# A helical minibinder against ribosomal protein uS5

## The starting interface

The starting design is a 74-residue helical minibinder that rests its first two helices on uS5, a protein of the bacterial small ribosomal subunit.

Target sequence: MPDAGAEDGLVESVVRINRTSKTVKGGRRFGFSTIVVVGDRQGRVGYGFGKANEVPGSVQKGLSAARRSLVRISIARGTIPYEVTGRFGASSVYMRPASPGTGVIASKSVRAVMEVLGVTDILTKCRGSTNPINVVKAVLAGLQSIRAPEEQMRLRNGGRS

Starting design: DEDEIEEEIKSFKKVIDYIAKIKNKNLAVKILSALLEFVKKEGNEEVVKKIKQELKKVAKKNPKLKKVVKEVLQ

Backbone model:
């Protein structure tokens, strides 16, 4: 009974659909992979990577993985608190706060993350590999390193000599 | 190749059937948009044109998909 409303409030987005190939006995076989992101537009975001023989199956697997990977990111007034750079593999994504009205200045992969996260104003720059799954992982690595102002105050709380 | 075009359209129709079952119209738009981008990268312009024609036919026959297709094709 507590689980009845869980599907409401999440926004889901598809970053990329690709064709895959496998070498098997008798030749190559083809399938599909799908990269998805999910979020609540209020600071939670997750990503998933699904593979299947058909597009719908790869989407379903990606969505399931993304829902299981939800994390909370510190955002305020449609942007991030301070600049960060996220890295994963050969991908690097620089992210900087922006004022209201700036919009999301980002590649398609990065924009999808910000959209489901609820960021409406941010400046980003991708460097290195543009592989979408690595870019998404790089963005999330950077975003997860952000400390909330309240958390930062607790870490500096008095009582230390 | 005409046989490759038919296989692409067949795969596309399977996605249409899946999207028709989804209640979340925003997700349906995202899936269909990503699929069109995939087809553009892998198919020729003839395949893209035929898929857009199929989308317009589906929108006329299926009220649940009418808004989804309109948003994707805008």
């Amino acid at each position: 009974m507590p689980d009845a409303g869980a599907e409401d409030g999440l926004v889901e987005s598809v970053v990329r659909i690709n064709r895959t190939s496998k070498t098997v006995k008798g030749g190559r076989r083809f399938g599909f992979s799908t990269i998805v992101v999910v979020g609540d537009r209020q600071g939670r975001v997750g990503y998933g990577f699904g593979k299947a023989n058909e597009v719908p199956g790869s989407v379903q697997k990606g969505l399931s993985a993304a829902r299981r990977s939800l994390v909370r990111i510190s955002i305020a007034r449609g942007t991030i608190p301070y600049e960060v750079t996220g890295r994963f593999g050969a991908s690097s994504v620089y992210m900087r706060p922006a004022s209201p009205g700036t919009g999301v200045i980002a590649s398609k992969s990065v924009r999808a993350v910000m959209e489901v996260l609820g960021v409406t104003d941010i400046l980003t720059k991708c460097r290195g590999s543009t592989n979408p799954i690595n870019v998404v992982k790089a963005v999330l690595a950077g975003l997860q390193s952000i400390r909330a102002p309240e958390e930062q105050m607790r870490l500096r709380n008095g009582g230390r000599s | 190749d005409e046989d490759e075009i038919e296989e692409e359209i067949k795969s596309f129709k399977k996605v249409i059937d899946y999207i028709a079952k989804i209640k979340n119209k925003n997700l349906a738009v995202k899936i269909l948009s990503a699929l069109l981008e995939f087809v553009k990268k892998e198919g020729n312009e003839e395949v893209v044109k035929k898929i857009k024609q199929e989308l317009k036919k589906v929108a006329k026959k299926n009220p649940k998909l009418k808004k989804v297709v309109k948003e994707v094709l805008q």

Binder helix 1 lies against a target helix, with V15 on target V55 and Y18 on target P56 and Q60. Binder helix 2 crosses the target's strands, with L27, A34 and F38 along a stretch from target E12 to R19. Salt bridges join binder E8 and E42 to target R19, and binder K14, K30 and E37 to target E54, E115 and K108, respectively.

All structures and binding outcomes here are computed, reflecting a prediction model's assessment of the interface rather than any measurement. Each design is made from, and compared with, the best so far, called the working design. Edits always refer to the binder.

## The faces of helices 1 and 2

The first design, V15L, lengthens the helix 1 valine that rests on target V55. It ranks far worse. The leucine reaches target V55 and P56, and binder L35 also meets V55, but binder K14 loses its salt bridge to target E54 and binder Y18 leaves target Q60. The larger side chain probably displaces its neighbours on the helix.

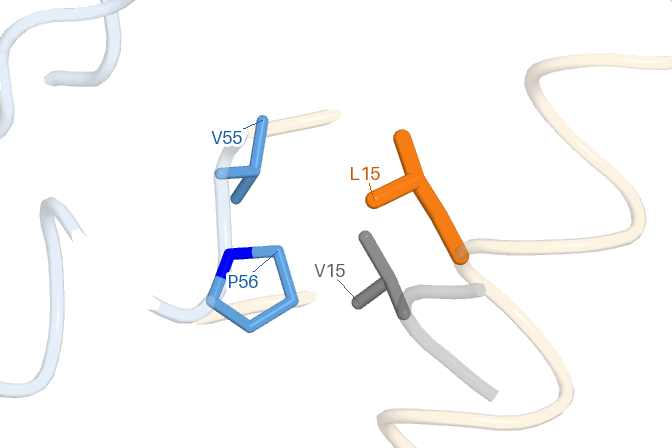
V15L beside target V55 and P56, with the old side chain in gray, the new one in orange and target residues in blue. Here and below, any dashes link polar atoms that lie close in one sampled model; the text counts only contacts that most of the models share.

K14Y replaces the lysine that lies against target E54 and pairs with its charge. Predicted binding is much weaker, and the model cannot place the binder with confidence. Tyrosine cannot form the salt bridge, which may account for the loss.

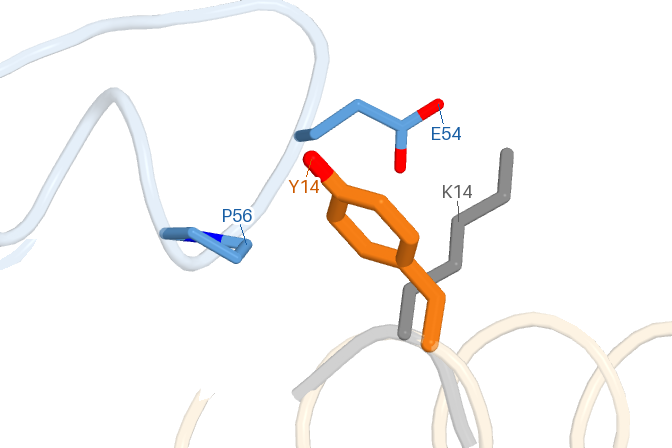
K14Y near target E54 and P56, with the variant laid onto the earlier design's pose.

The next design combines K30Q and L65M. Binder K30 touches target S13 and bridges to E115, while L65, in helix 4, has no lasting contact with the target. The ranking hardly moves. The glutamine hydrogen-bonds to target S13 and the backbone of V14, perhaps compensating for the lost ion pair, and the methionine stays clear of the interface. Neither edit is kept.

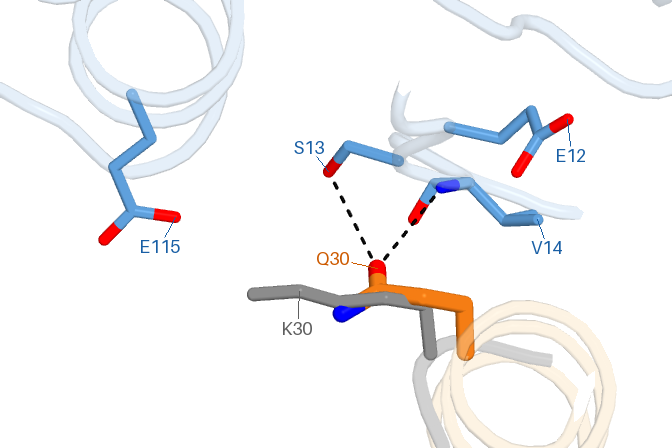
K30Q with target E12, S13, V14 and E115.

I31K puts a charge in helix 2 where isoleucine meets target V59. This design ranks far worse. The binder adopts a different pose, with the lysine hydrogen-bonded to target S99 and the backbone of P100. Burying a charge against valine is costly, and that probably disfavors the original arrangement.

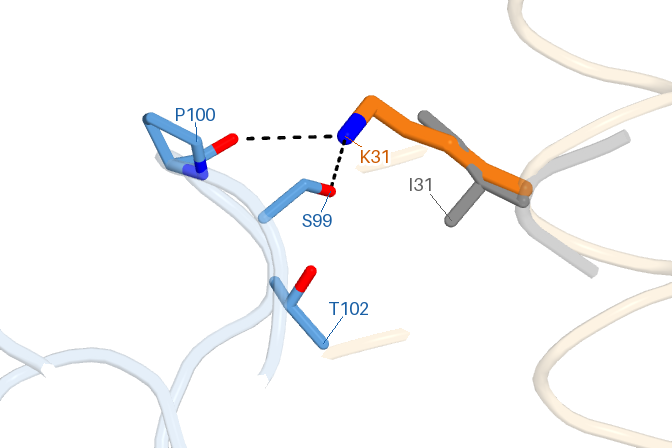
I31K near target S99, P100 and T102, with the old binder laid onto the new pose.

E37F and E42R together replace the helix 2 glutamates that pair with target K108 and R19, respectively. The result is predicted to bind far more weakly, and no reliable pose emerges. Neither salt bridge can survive, and arginine would likely repel target R19, but the two effects cannot be separated.

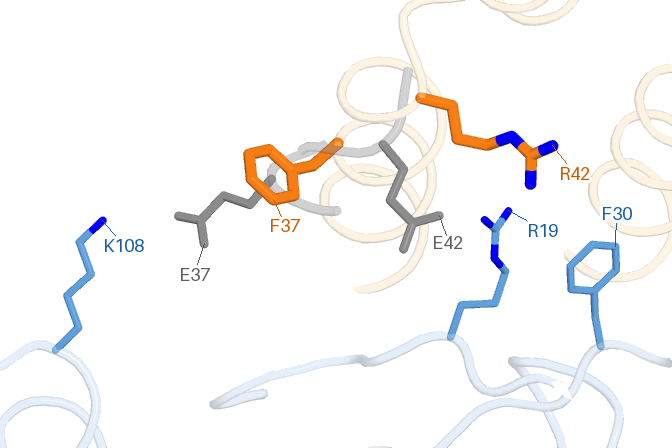
E42R and E37F with target R19, F30 and K108.

## The connecting loop and helix 1

N24S shortens a residue in the loop between helices 1 and 2, where asparagine only grazes target E12. The design ranks better and becomes the working design. Serine merely brushes target D3, so the contacts do not explain the gain.

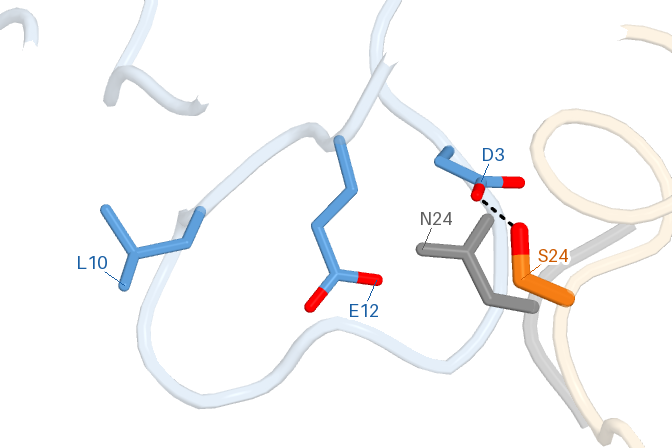
N24S with target D3, L10 and E12.

V15I adds a carbon to the valine that now touches both V55 and P56 of the target. Predicted binding weakens. Isoleucine keeps only the V55 contact, and binder K14 no longer lies closely against target E54, although binder Y18 gains a hydrogen bond to target Q60. As with leucine, the extra bulk seems to disturb a close fit.

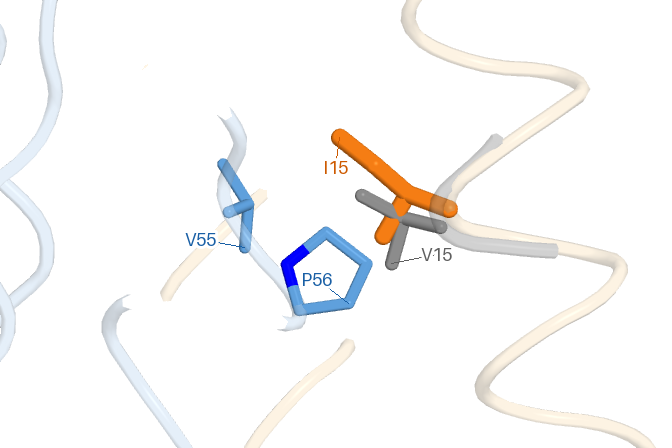
V15I beside target V55 and P56.

E7D shortens a helix 1 glutamate that comes just within reach of target R28 and R29. The ranking is essentially unchanged, and the edit is set aside. Aspartate makes no persistent contact, while binder Y18 picks up target V59. The glutamate's glancing contacts apparently matter little in this design.

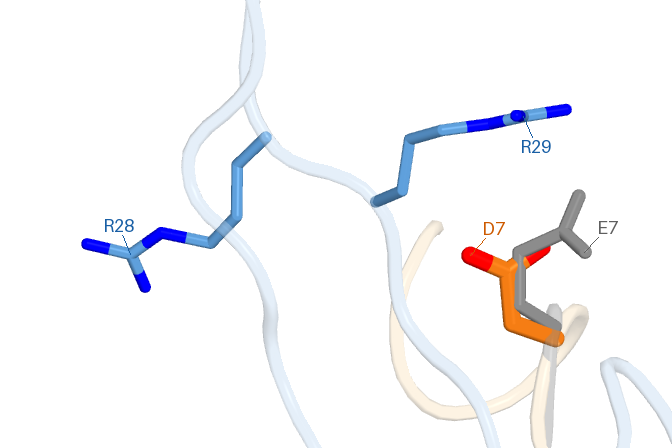
E7D near target R28 and R29.

## The target's strands and neighbouring helix

One design pairs E4K with L27F. Binder E4, early in helix 1, skims target V24, and L27, in helix 2, leans on target E12. The pair is predicted to bind more tightly, and both edits enter the working design. The phenylalanine spreads over target E12, S13, V14, V36 and V59, whereas the lysine only brushes target R19 and F30. Binder K14 and Y18 also gain contact with target P56 and V59, respectively. A ring covering the valines between strands and helix is a plausible explanation, though neither edit is tested alone.

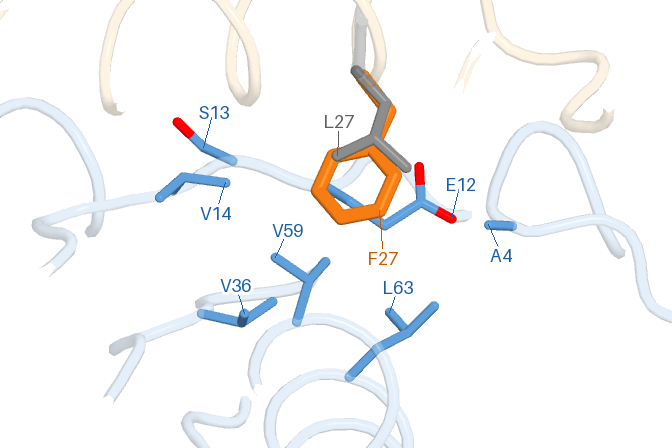
L27F with target E12, S13, V14, V36, V59 and L63.

F38D exchanges the helix 2 ring that covers target I17, N18, R19 and F32 for a small acid. It ranks far worse. Aspartate touches target N18 and forms a salt bridge with R19, but leaves I17 and F32. Binder K14 and V15 lose close contacts with the target helix, even as binder F27 reaches target L63. The new ion pair seems a poor substitute for broad nonpolar coverage.

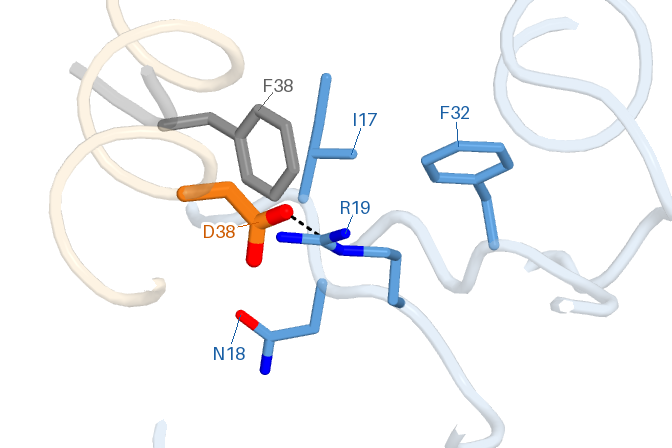
F38D with target I17, N18, R19 and F32.

S11Q extends a helix 1 serine that scarcely reaches target F32 and V55. This design ranks better and takes over as the working design. Glutamine fits against target F32, E54 and V55 and hydrogen-bonds to the V55 backbone, although binder Y18 lets go of target V59. The longer side chain probably fills spare room while finding a partner for its amide.

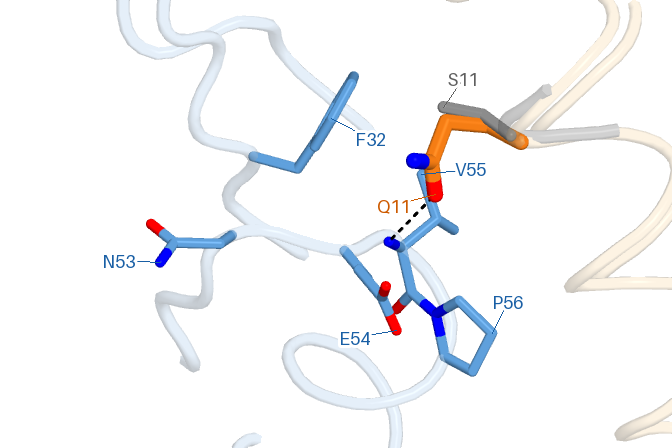
S11Q with target F32, N53, E54, V55 and P56.

A34E and F38I come together in helix 2, where the alanine sits on target V14 and I17 and the phenylalanine on I17, N18, R19 and F32. The combination is predicted to bind more weakly. The glutamate bridges to target R16 and K108 and hydrogen-bonds to the I17 backbone, and binder Y18 and K30 add hydrogen bonds of their own. However, target V14 and F32 are lost to the edited positions. Binder K4 also leaves target R19, and binder E7 leaves target F30 and F32, which it lies against in the working design. The added polar bonds apparently do not make up for the lost packing.

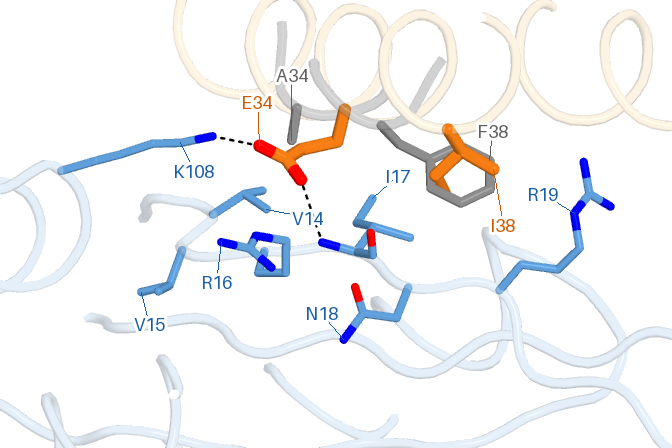
A34E and F38I with target V14, R16, I17, N18, R19 and K108.

## Around target R19 and the binder's periphery

K10R and E42D each preserve a charge. Binder K10, in helix 1, has no regular partner on the target, while E42 pairs with target R19. Predicted binding stays about level, and neither edit is adopted. The arginine likewise finds no partner, and the aspartate maintains the salt bridge.

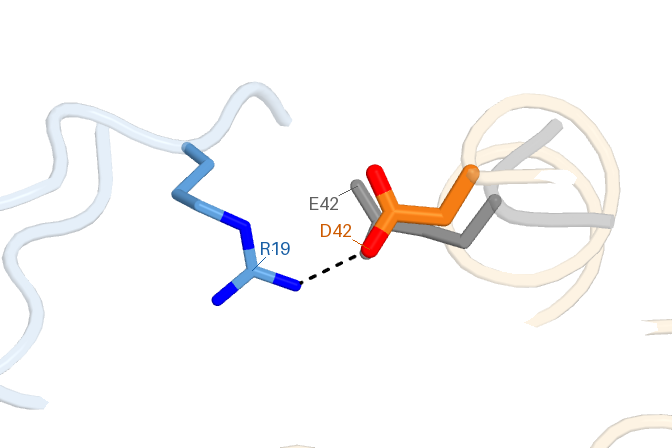
E42D, from the design that also carries K10R, beside target R19.

E42D alone shortens that same partner of target R19. The design ranks about the same, so glutamate stays. The salt bridge again persists, suggesting that charge matters more here than side-chain length.

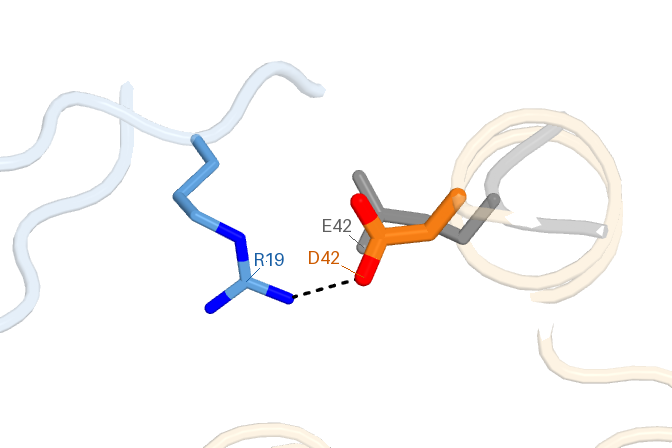
E42D as a single edit beside target R19.

E7Y and K23Y introduce two tyrosines. Binder E7 lies against target F30 and F32, and binder K23, in the loop, lightly touches the target's own E7. This design ranks worse. Binder Y7 retains both phenylalanine contacts and hydrogen-bonds to the backbone of target N53, binder Y23 has no stable contact, and binder I31 gains target V14. These contacts offer no clear reason for the decline, and either edit could be responsible.

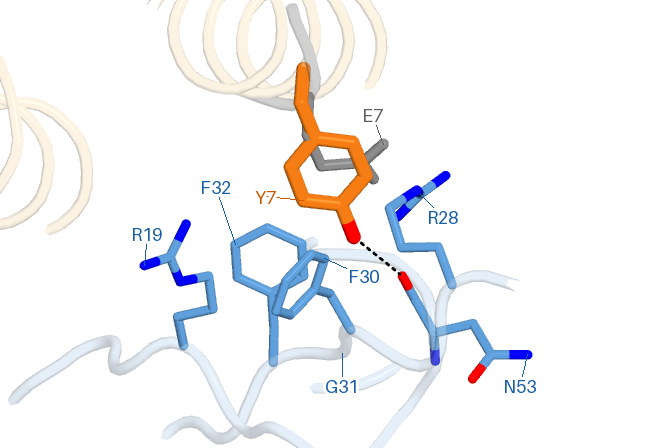
E7Y with target R19, R28, F30, F32 and N53.

F38I, now on its own, replaces the ring over target I17, N18, R19 and F32 with a branched aliphatic group. Weaker binding is predicted. Isoleucine reaches only target I17 and N18. Binder K4 and E7 again lose their contacts with target R19, F30 and F32, while binder Y18 and K30 pick up target V59 and V14. Since this edit alone lowers the ranking, A34E need not explain the earlier decline. Together with the aspartate result, it suggests that the site needs the breadth of a ring as well as hydrophobicity.

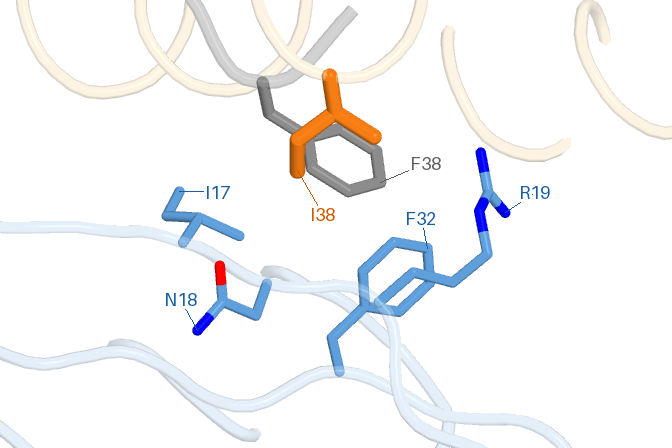
F38I with target I17, N18, R19 and F32.

V15I returns alongside E42K, altering the valine on target V55 and P56 and the glutamate paired with target R19. The design ranks far worse. Isoleucine again misses P56, the lysine makes no sustained contact, and binder K4 and E7 lose their hold on target R19, F30 and F32. V15I was already unfavorable in an earlier design. Reversing the charge beside R19 probably adds to the cost, although E42K is not tested separately.

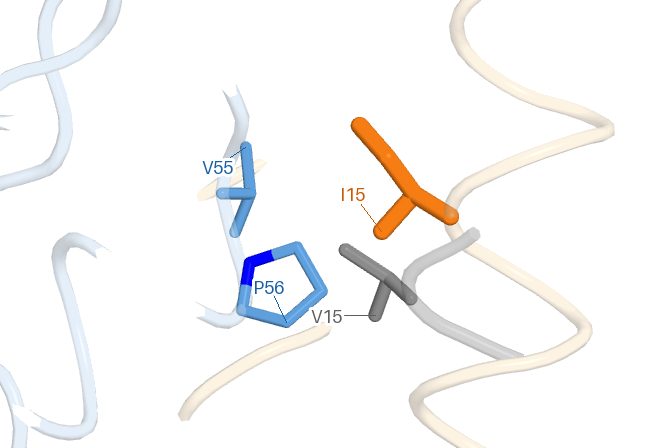
V15I, from the design that also carries E42K, beside target V55 and P56.

I22L swaps isomers at a loop position with no consistent target contact. The ranking shows no real change, and the edit is not retained. Leucine also stays out of the interface, which probably explains the indifference.

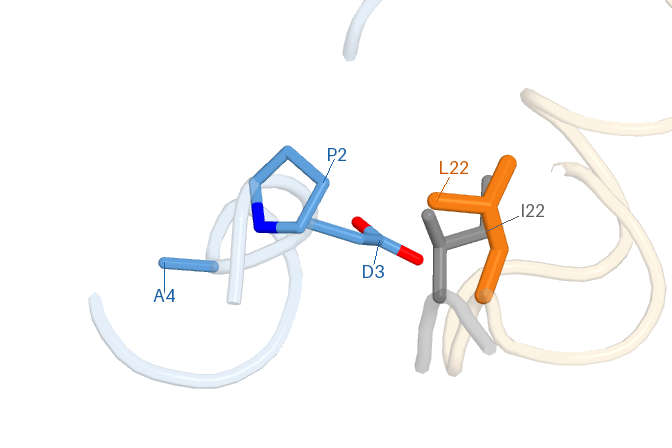
I22L near target P2, D3 and A4.

## The resulting interface

The best design overall carries E4K, S11Q, N24S and L27F. It ranks far better than the starting design, and its interface is predicted with confidence.

Final design: DEDKIEEEIKQFKKVIDYIAKIKSKNFAVKILSALLEFVKKEGNEEVVKKIKQELKKVAKKNPKLKKVVKEVLQ

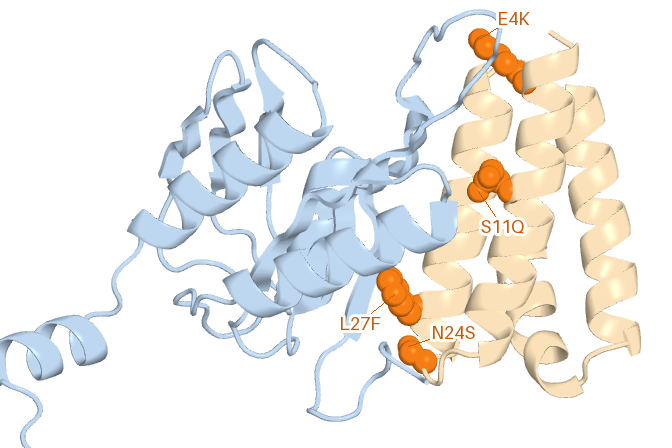
The whole final complex, with the target in pale blue, the binder in pale orange and side chains that differ from the start as orange spheres.

The predictions favor a binder that covers the target's nonpolar surface with closely matched side chains. On binder helix 2, that means phenylalanine at 38 over target I17 and F32, and a hydrophobic residue at 31 against target V59. Phenylalanine at 27, over target V14, V36 and V59, also appears suitable, though its benefit is seen only together with E4K. On binder helix 1, the preferred residues are a compact valine at 15 against target V55 and P56, and glutamine at 11, long enough to bond with the V55 backbone.

Around this core, the predictions favor complementary charges: lysine at binder position 14 for target E54, and either acid at 42 for target R19. Glutamate at 37 for target K108 is worth retaining on less direct evidence, whereas the bridge from position 30 to target E115 appears replaceable. Serine is preferred to asparagine at loop position 24, for reasons the contacts leave open.

The changes to avoid are extra bulk at binder position 15, tyrosine at 14, lysine at 31, a smaller side chain at 38 and, probably, a positive charge at 42. At this target, a new salt bridge or hydrogen bond is not expected to rescue a design that gives up its nonpolar fit.